Scientist: Our starting design is a 93-residue minibinder against a SET domain-containing protein from Actinomycetes.

Target: MQSDTLTPLHDLSYGNGVAAAYDVAAGQVVTDLGACIEADAPSIYTIDVGGRHIDGPRVRHLNHSCDPNTRVDTVRLQVVALRPIAAGEELTFFYPSTEWEMVGPFACLCGADRCIGTVSGARDLPPAVLERYALNPHIADLLAGRAGSGR

Starting binder: QRPELSEEQYERAYELIELFRERVEEARESGFDIEGFIAMLKPAGGGYVRVRIRILSGDDVFEAEFLINPEEESPEELADEISRRFFEFLRRR

Backbone model:
């Protein structure tokens, strides 16, 4: 029923989240994507996996950070640690790495030194910002189309 | 909007996925290159759920798609059938 690699977090200043259930080394897989609902349309709970909008218990409460400790790999279908993560530490990823245009843009509360300020997806971010992150192929494809189309 | 599956459908589909994931883990422990996993569930009408599974093994992808009626079907029997297809996929690589 529930993943044993993740622990729910409650009462964060920005809502709910999810933490690592045990220590994870940099580069290790934290979790696969597991069982998810394929939604007909994007929502504040979905991630874009190759053009499909996926909402599941392992991913729906992963919060955004502009200095994240994980990346979501939509090709390998997994969440991967970018650095060592301690048990109980909140897991975050960079939302524009999977989301082109978000349903619910918001003011970022991550506190990172290089925070982008507003989280609205990859479409409107400058290349200098985007190059700091590992972007999923569907985002990279859309960016290539933006350059070619002038969008 | 929230998922259209009932709590009972989720529980039954999750049970199937967990049983099958145990078989995938056994294969990984045996040395197969197994990396990613997703099971996508979508209401299909008439009390049925469409389940689509994707598993990455190296550069290859195992996919299975099927309809279940959580009220009428055995998760164990379904997991066994999917496992047979998965191991056939691994053997043919």
């Amino acid at each position: 029923m529930q993943s044993d690699t993740l622990t729910p977090l409650h009462d964060l200043s920005y809502g709910n989240g999810v933490a690592a259930a045990y220590d994870v080394a940099a580069g290790q897989v934290v979790t696969d994507l597991g069982a998810c609902i394929e939604a007909d349309a994007p929502s504040i709970y979905t991630i874009d996996v190759g053009g499909r909008h996926i909402d599941g218990p392992r991913v729906r409460h992963l919060n955004h950070s502009c200095d994240p400790n994980t990346r979501v790999d939509t090709v390998r279908l997994q969440v991967v640690a970018l650095r060592p993560i301690a048990a109980g530490e909140e897991l975050t990823f960079f939302y524009p790495s999977t989301e082109w245009e978000m349903v619910g843009p918001f003011a970022c509360l991550c506190g990172a030194d290089r925070c982008i300020g507003t989280v609205s997806g990859a479409r409107d971010l400058p290349p200098a910002v985007l190059e700091r992150y590992a972007l999923n192929p569907h985002i990279a494809d859309l960016l290539a189309g933006r350059a070619g189309s002038g969008r | 909007q929230r998922p259209e599956l009932s709590e009972e459908q989720y529980e039954r589909a999750y049970e199937l996925i967990e049983l099958f994931r145990e078989r995938v883990e056994e294969a990984r422990e045996s040395g197969f290159d197994i990396e990613g996993f997703i099971a996508m569930l979508k209401p299909a009408g008439g009390g049925y759920v469409r389940v689509r599974i994707r598993i990455l093994s190296g550069d290859d992808v195992f996919e299975a798609e099927f309809l279940i009626n959580p009220e009428e079907e055995s998760p164990e029997e379904l997991a066994d059938e999917i496992s047979r297809r998965f191991f056939e996929f691994l053997r043919r690589r």

How does it sit?

Colleague: Its first strand pairs, backbone to backbone, with the target's stretch from Leu33 to Glu38. Its first helix covers target Ala35 and Ile37, and its second strand reaches target Arg76 and Leu77. Every structure and outcome here is a computed prediction, untested by experiment.

Scientist: Imagine the binder with only E4R changed. How would affinity compare?

Colleague: Predicted affinity is roughly unchanged. Glu4, in a binder loop, lies near the like-charged target Asp40. Arginine removes that pairing but finds no lasting partner. The starting design remains the current lead.

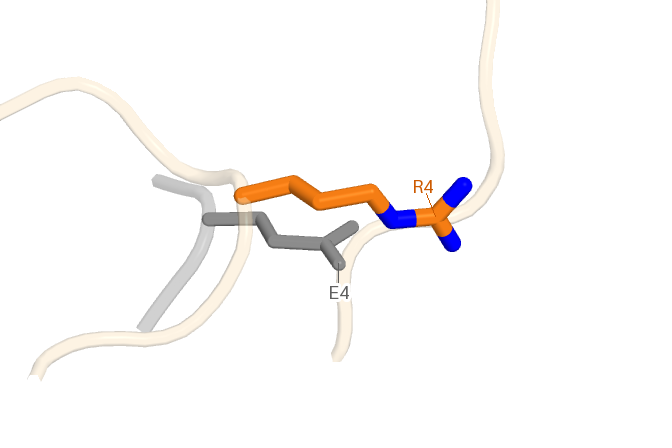
The E4R site, with no target residue near enough to draw; close-ups show old side chains gray, new ones orange and target residues blue. The close-ups each come from a single predicted structure, whose polar contacts are dashed; the description keeps to bonds found in a majority of the models.

Scientist: Do R21W and I38T together leave affinity intact?

Colleague: No, predicted affinity drops. On the first helix, tryptophan trades Arg21's salt bridge with target Asp32 for contact with Gln2. On the first strand, Ile38 nestles among target Leu33, Cys36, Ile54 and Leu77, while the smaller, polar threonine reaches only Leu77. The binder also shifts. Either swap could be responsible.

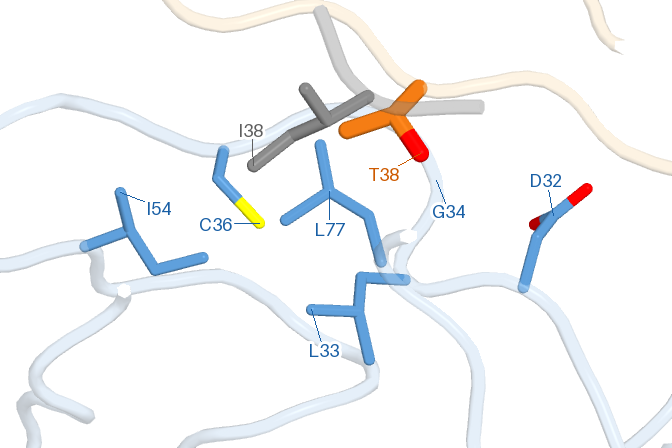
I38T with target Leu33, Cys36, Ile54 and Leu77.

Scientist: Would binding suffer with F37L and D80E?

Colleague: Yes, predicted binding suffers badly, and the candidate has no reliable placement. Binder Phe37 rests against target Asp32 and Gly34 and joins the strand pairing. Asp80, on the binder's second helix, has no stable target contact. Their effects can't be separated.

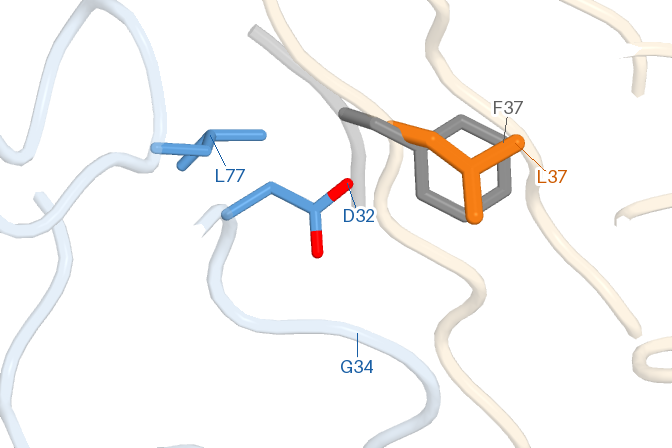
F37L with target Asp32, Gly34 and Leu77.

Scientist: Should G36W be avoided?

Colleague: Yes, predicted binding falls sharply, with no dependable docking. Gly36, on the binder's first strand, only grazes target Arg76, Leu77 and Gln78. There is probably no room for a large ring.

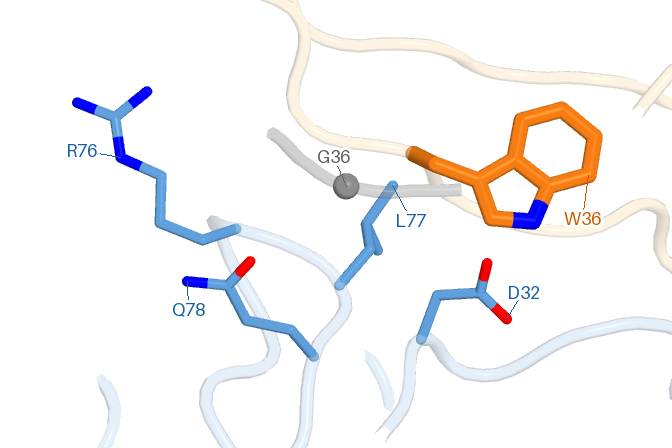
G36W laid onto the earlier design's pose, with target Asp32, Arg76, Leu77 and Gln78.

Scientist: Any benefit from R2K with M40I?

Colleague: None, the pair is a predicted liability. Binder Arg2 skims target Asp55, and lysine holds no contact. Binder Met40 lies against target Arg52 and Ile54, whereas isoleucine meets Glu38 and Ile54. Binder Lys42 also loses its salt bridge to target Asp40. Flexible methionine may fit better, but neither swap is isolated.

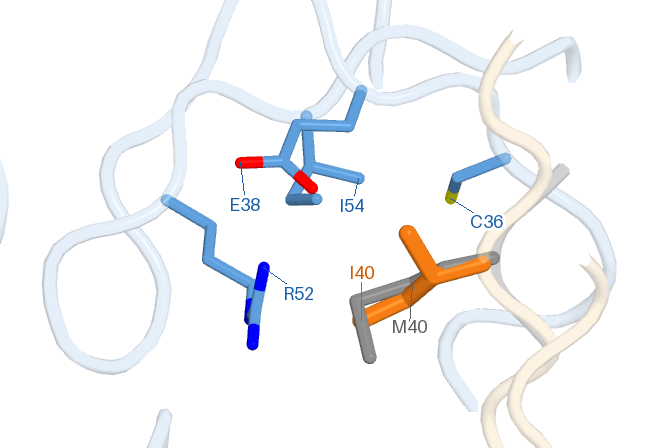
M40I with target Cys36, Glu38, Arg52 and Ile54.

Scientist: Imagine A39N alone. How does it compare?

Colleague: Predicted affinity is far lower, and the placement becomes uncertain. Binder Ala39 sits mid-pairing, its backbone hydrogen-bonded to target Gly34 and Cys36. A larger, polar side chain may not fit where the chains run so close.

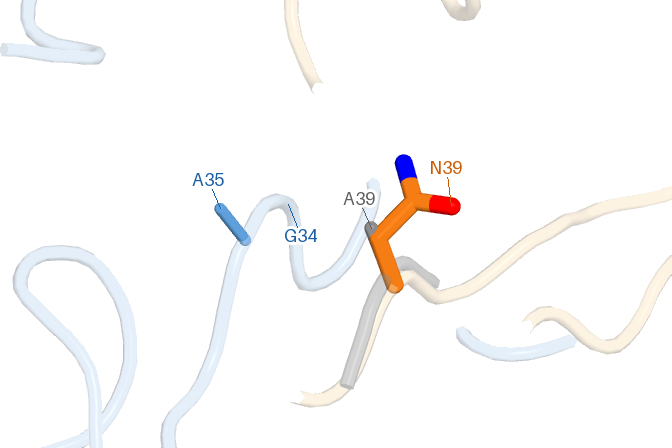
A39N with target Gly34 and Ala35.

Scientist: Does R54Y leave affinity intact?

Colleague: No, it drops in the prediction. Arg54, on the binder's second strand, brushes target Leu77, while tyrosine brushes target Arg52 instead. The binder shifts, and its Phe37 loses backbone bonds to target Leu33 and Gly34. That disturbed pairing may be the cost.

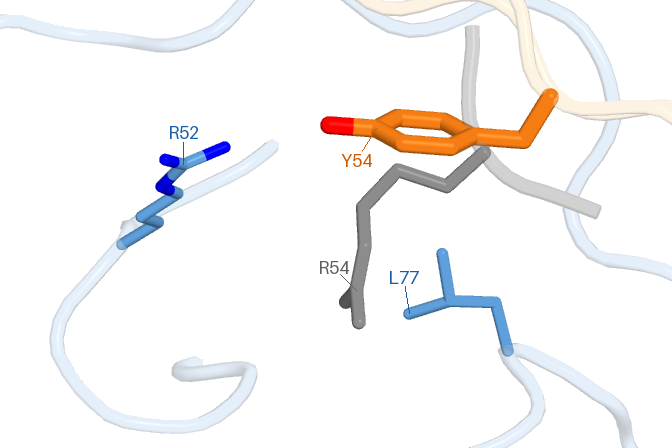
R54Y with target Arg52 and Leu77.

Scientist: Would binding suffer with L5K and A39Y?

Colleague: Yes, severely by prediction, with no trustworthy arrangement of the complex. Lysine puts a charge where the binder's loop residue Leu5 touches hydrophobic target Ile37, and tyrosine adds bulk mid-pairing. Crowding would echo A39N, though either swap could contribute.

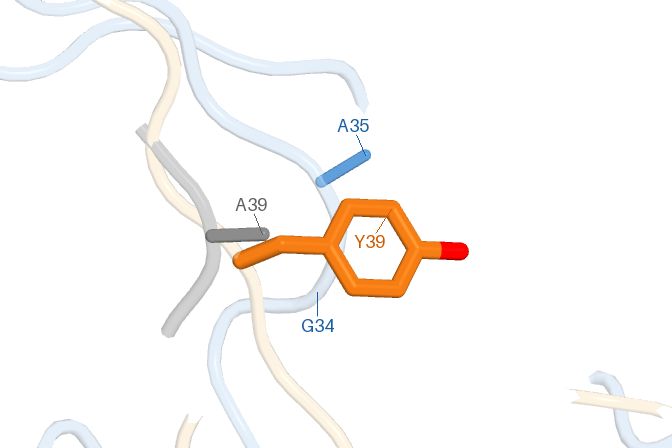
A39Y with target Gly34 and Ala35.

Scientist: Should we avoid R2K with L56F?

Colleague: Yes, expected binding plunges, and no convincing fit emerges. Leu56, on the binder's second strand, leans on target Arg76 and Leu77, where a rigid ring may be too bulky. Arg2's contact is marginal, which points toward L56F without proving it.

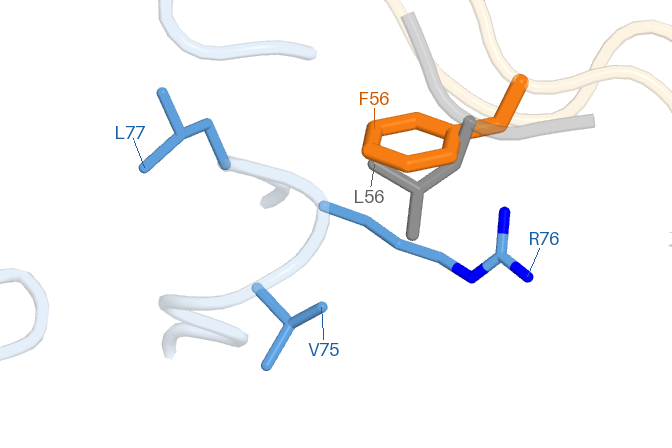
L56F with target Val75, Arg76 and Leu77.

Scientist: Any benefit from I38L?

Colleague: Yes, a predicted benefit, and this candidate becomes the current lead. Leucine gives up target Leu33 but keeps Cys36, Ile54 and Leu77, and binder Phe37 gains a backbone hydrogen bond to Leu77. Leucine is equally hydrophobic but branches farther from the backbone, which may let the strand settle better.

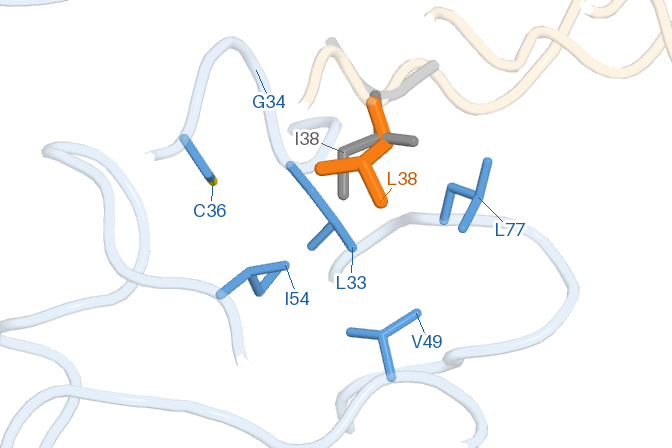
I38L with target Leu33, Cys36, Val49, Ile54 and Leu77.

Scientist: Imagine that lead with R21S and F37L. How does affinity compare?

Colleague: It is predicted to be lower. Serine loses the salt bridge to target Asp32. Leu37 keeps phenylalanine's contacts with target Asp32 and Gly34 but lacks the backbone bond to Leu77. Both candidates replacing Arg21 fare worse, suggesting its bridge matters, though each carries another swap.

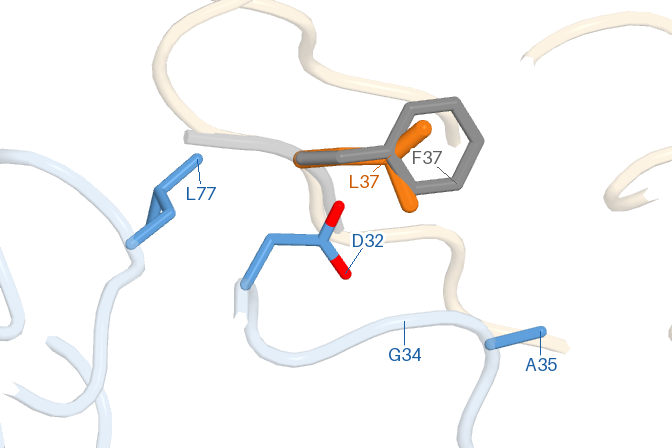
F37L with target Asp32, Gly34, Ala35 and Leu77.

Scientist: Does A39M leave affinity intact?

Colleague: No, computed affinity falls steeply. Methionine keeps alanine's backbone bonds and its contact with target Ala35. However, binder Tyr14 loses Ala35, and binder Phe37 loses its bond to target Leu77. Since hydrophobic bulk hurts too, size looks like the problem.

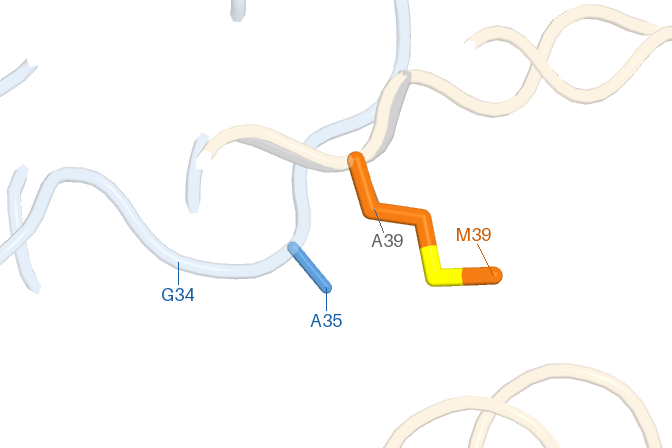
A39M with target Gly34 and Ala35.

Scientist: Would binding suffer with I17E?

Colleague: Yes, greatly in the prediction. Ile17, on the binder's first helix, covers target Ala35. Glutamate gains a hydrogen bond to that residue's backbone and a salt bridge with target Arg58, but sits near the negative Asp32. Binder Phe37's bond to target Leu77 also goes. Burying a charge probably costs more than the new bonds repay.

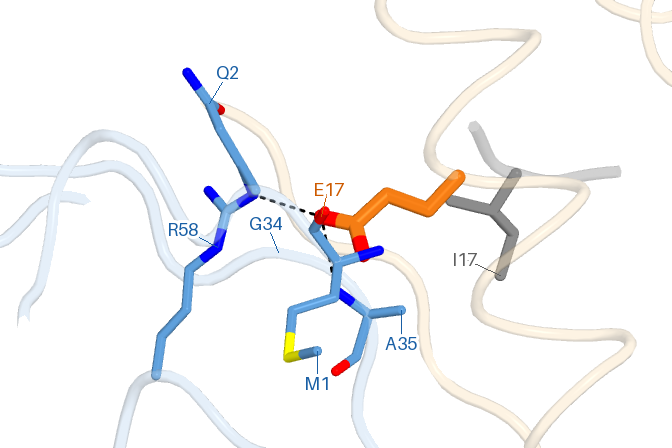
I17E with target Gly34, Ala35 and Arg58.

Scientist: Should A39G be avoided?

Colleague: Not necessarily, it's predicted to be neutral. Glycine keeps the backbone bonds and loses the contact with target Ala35, while binder Glu18 gains a salt bridge to target Arg58. Smallness seems sufficient here. The current lead keeps alanine.

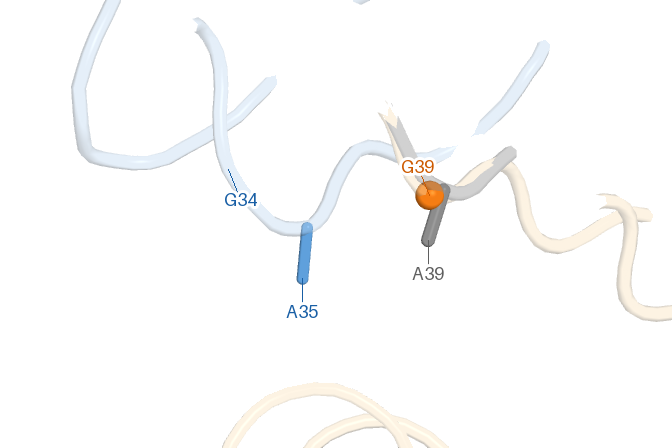
A39G with target Gly34 and Ala35.

Scientist: Any benefit from F37L with K42R?

Colleague: Yes, predicted binding improves, and both swaps join I38L in the current lead. Leu37 preserves phenylalanine's contacts. On the same strand, Lys42 forms a salt bridge with target Asp40, while arginine's broader charged group bridges both Glu38 and Asp40. Binder Tyr10, Glu18 and Glu35 also gain bonds to target Ala35, Arg58 and Gln78, respectively. Arginine is a plausible cause, but neither swap appears alone.

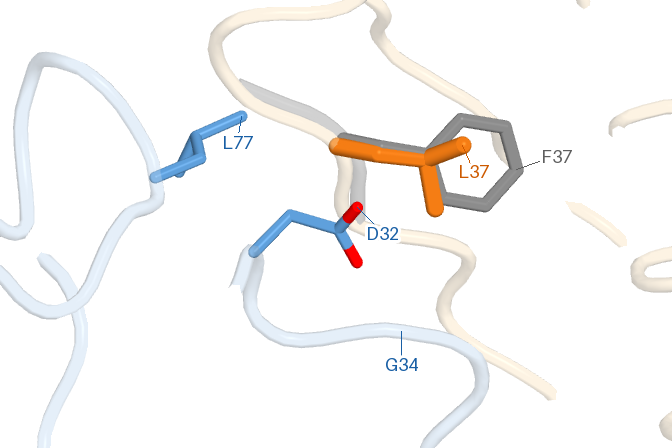
F37L with target Asp32, Gly34 and Leu77.

Scientist: Imagine adding L41I. How does affinity compare?

Colleague: Predicted affinity is much lower. Isoleucine keeps binder Leu41's backbone bonds to target Cys36 and Glu38 but loses its side-chain contact with Cys36. The new bonds from binder Tyr10, Glu18 and Glu35 vanish too. Branching beside the backbone may unsettle the fit.

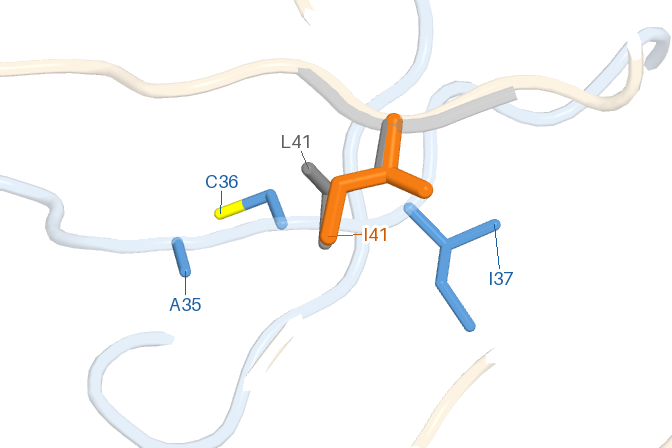
L41I with target Ala35, Cys36 and Ile37.

Scientist: Which design comes out best?

Colleague: The one carrying F37L, I38L and K42R. It is predicted to bind far better than the start, with a confidently modelled interface.

Final binder: QRPELSEEQYERAYELIELFRERVEEARESGFDIEGLLAMLRPAGGGYVRVRIRILSGDDVFEAEFLINPEEESPEELADEISRRFFEFLRRR

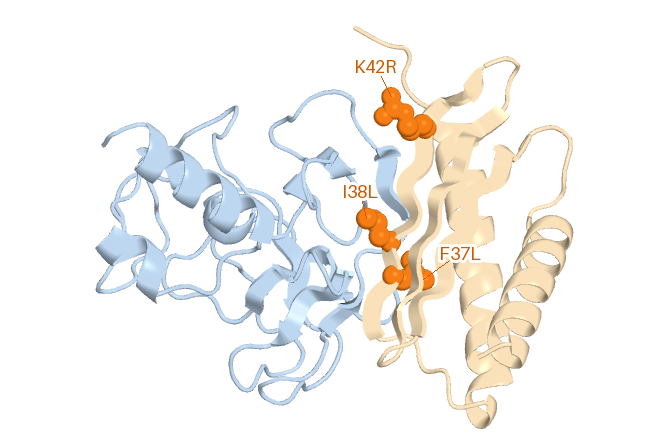
The whole final complex, with the target pale blue, the binder pale orange and side chains that differ from the start as orange spheres.

Scientist: So what does this target want from a binder?

Colleague: The predictions favor an undisturbed strand pairing through binder positions 37, 39 and 41. They favor leucine at 38, facing target Cys36, Ile54 and Leu77, leucine at 41, and small residues at 36 and 39. Position 17 does better with hydrophobic isoleucine over target Ala35, and 54 with arginine.

Evidence from paired swaps is less certain, but supports keeping binder Met40 and Leu56, with Arg21 facing target Asp32 and Arg42 facing target Glu38 and Asp40. Leucine is accommodated at binder position 37.

On the binder, the predictions argue against bulk at 36 or 39, a negative charge at 17, isoleucine at 41 and tyrosine at 54.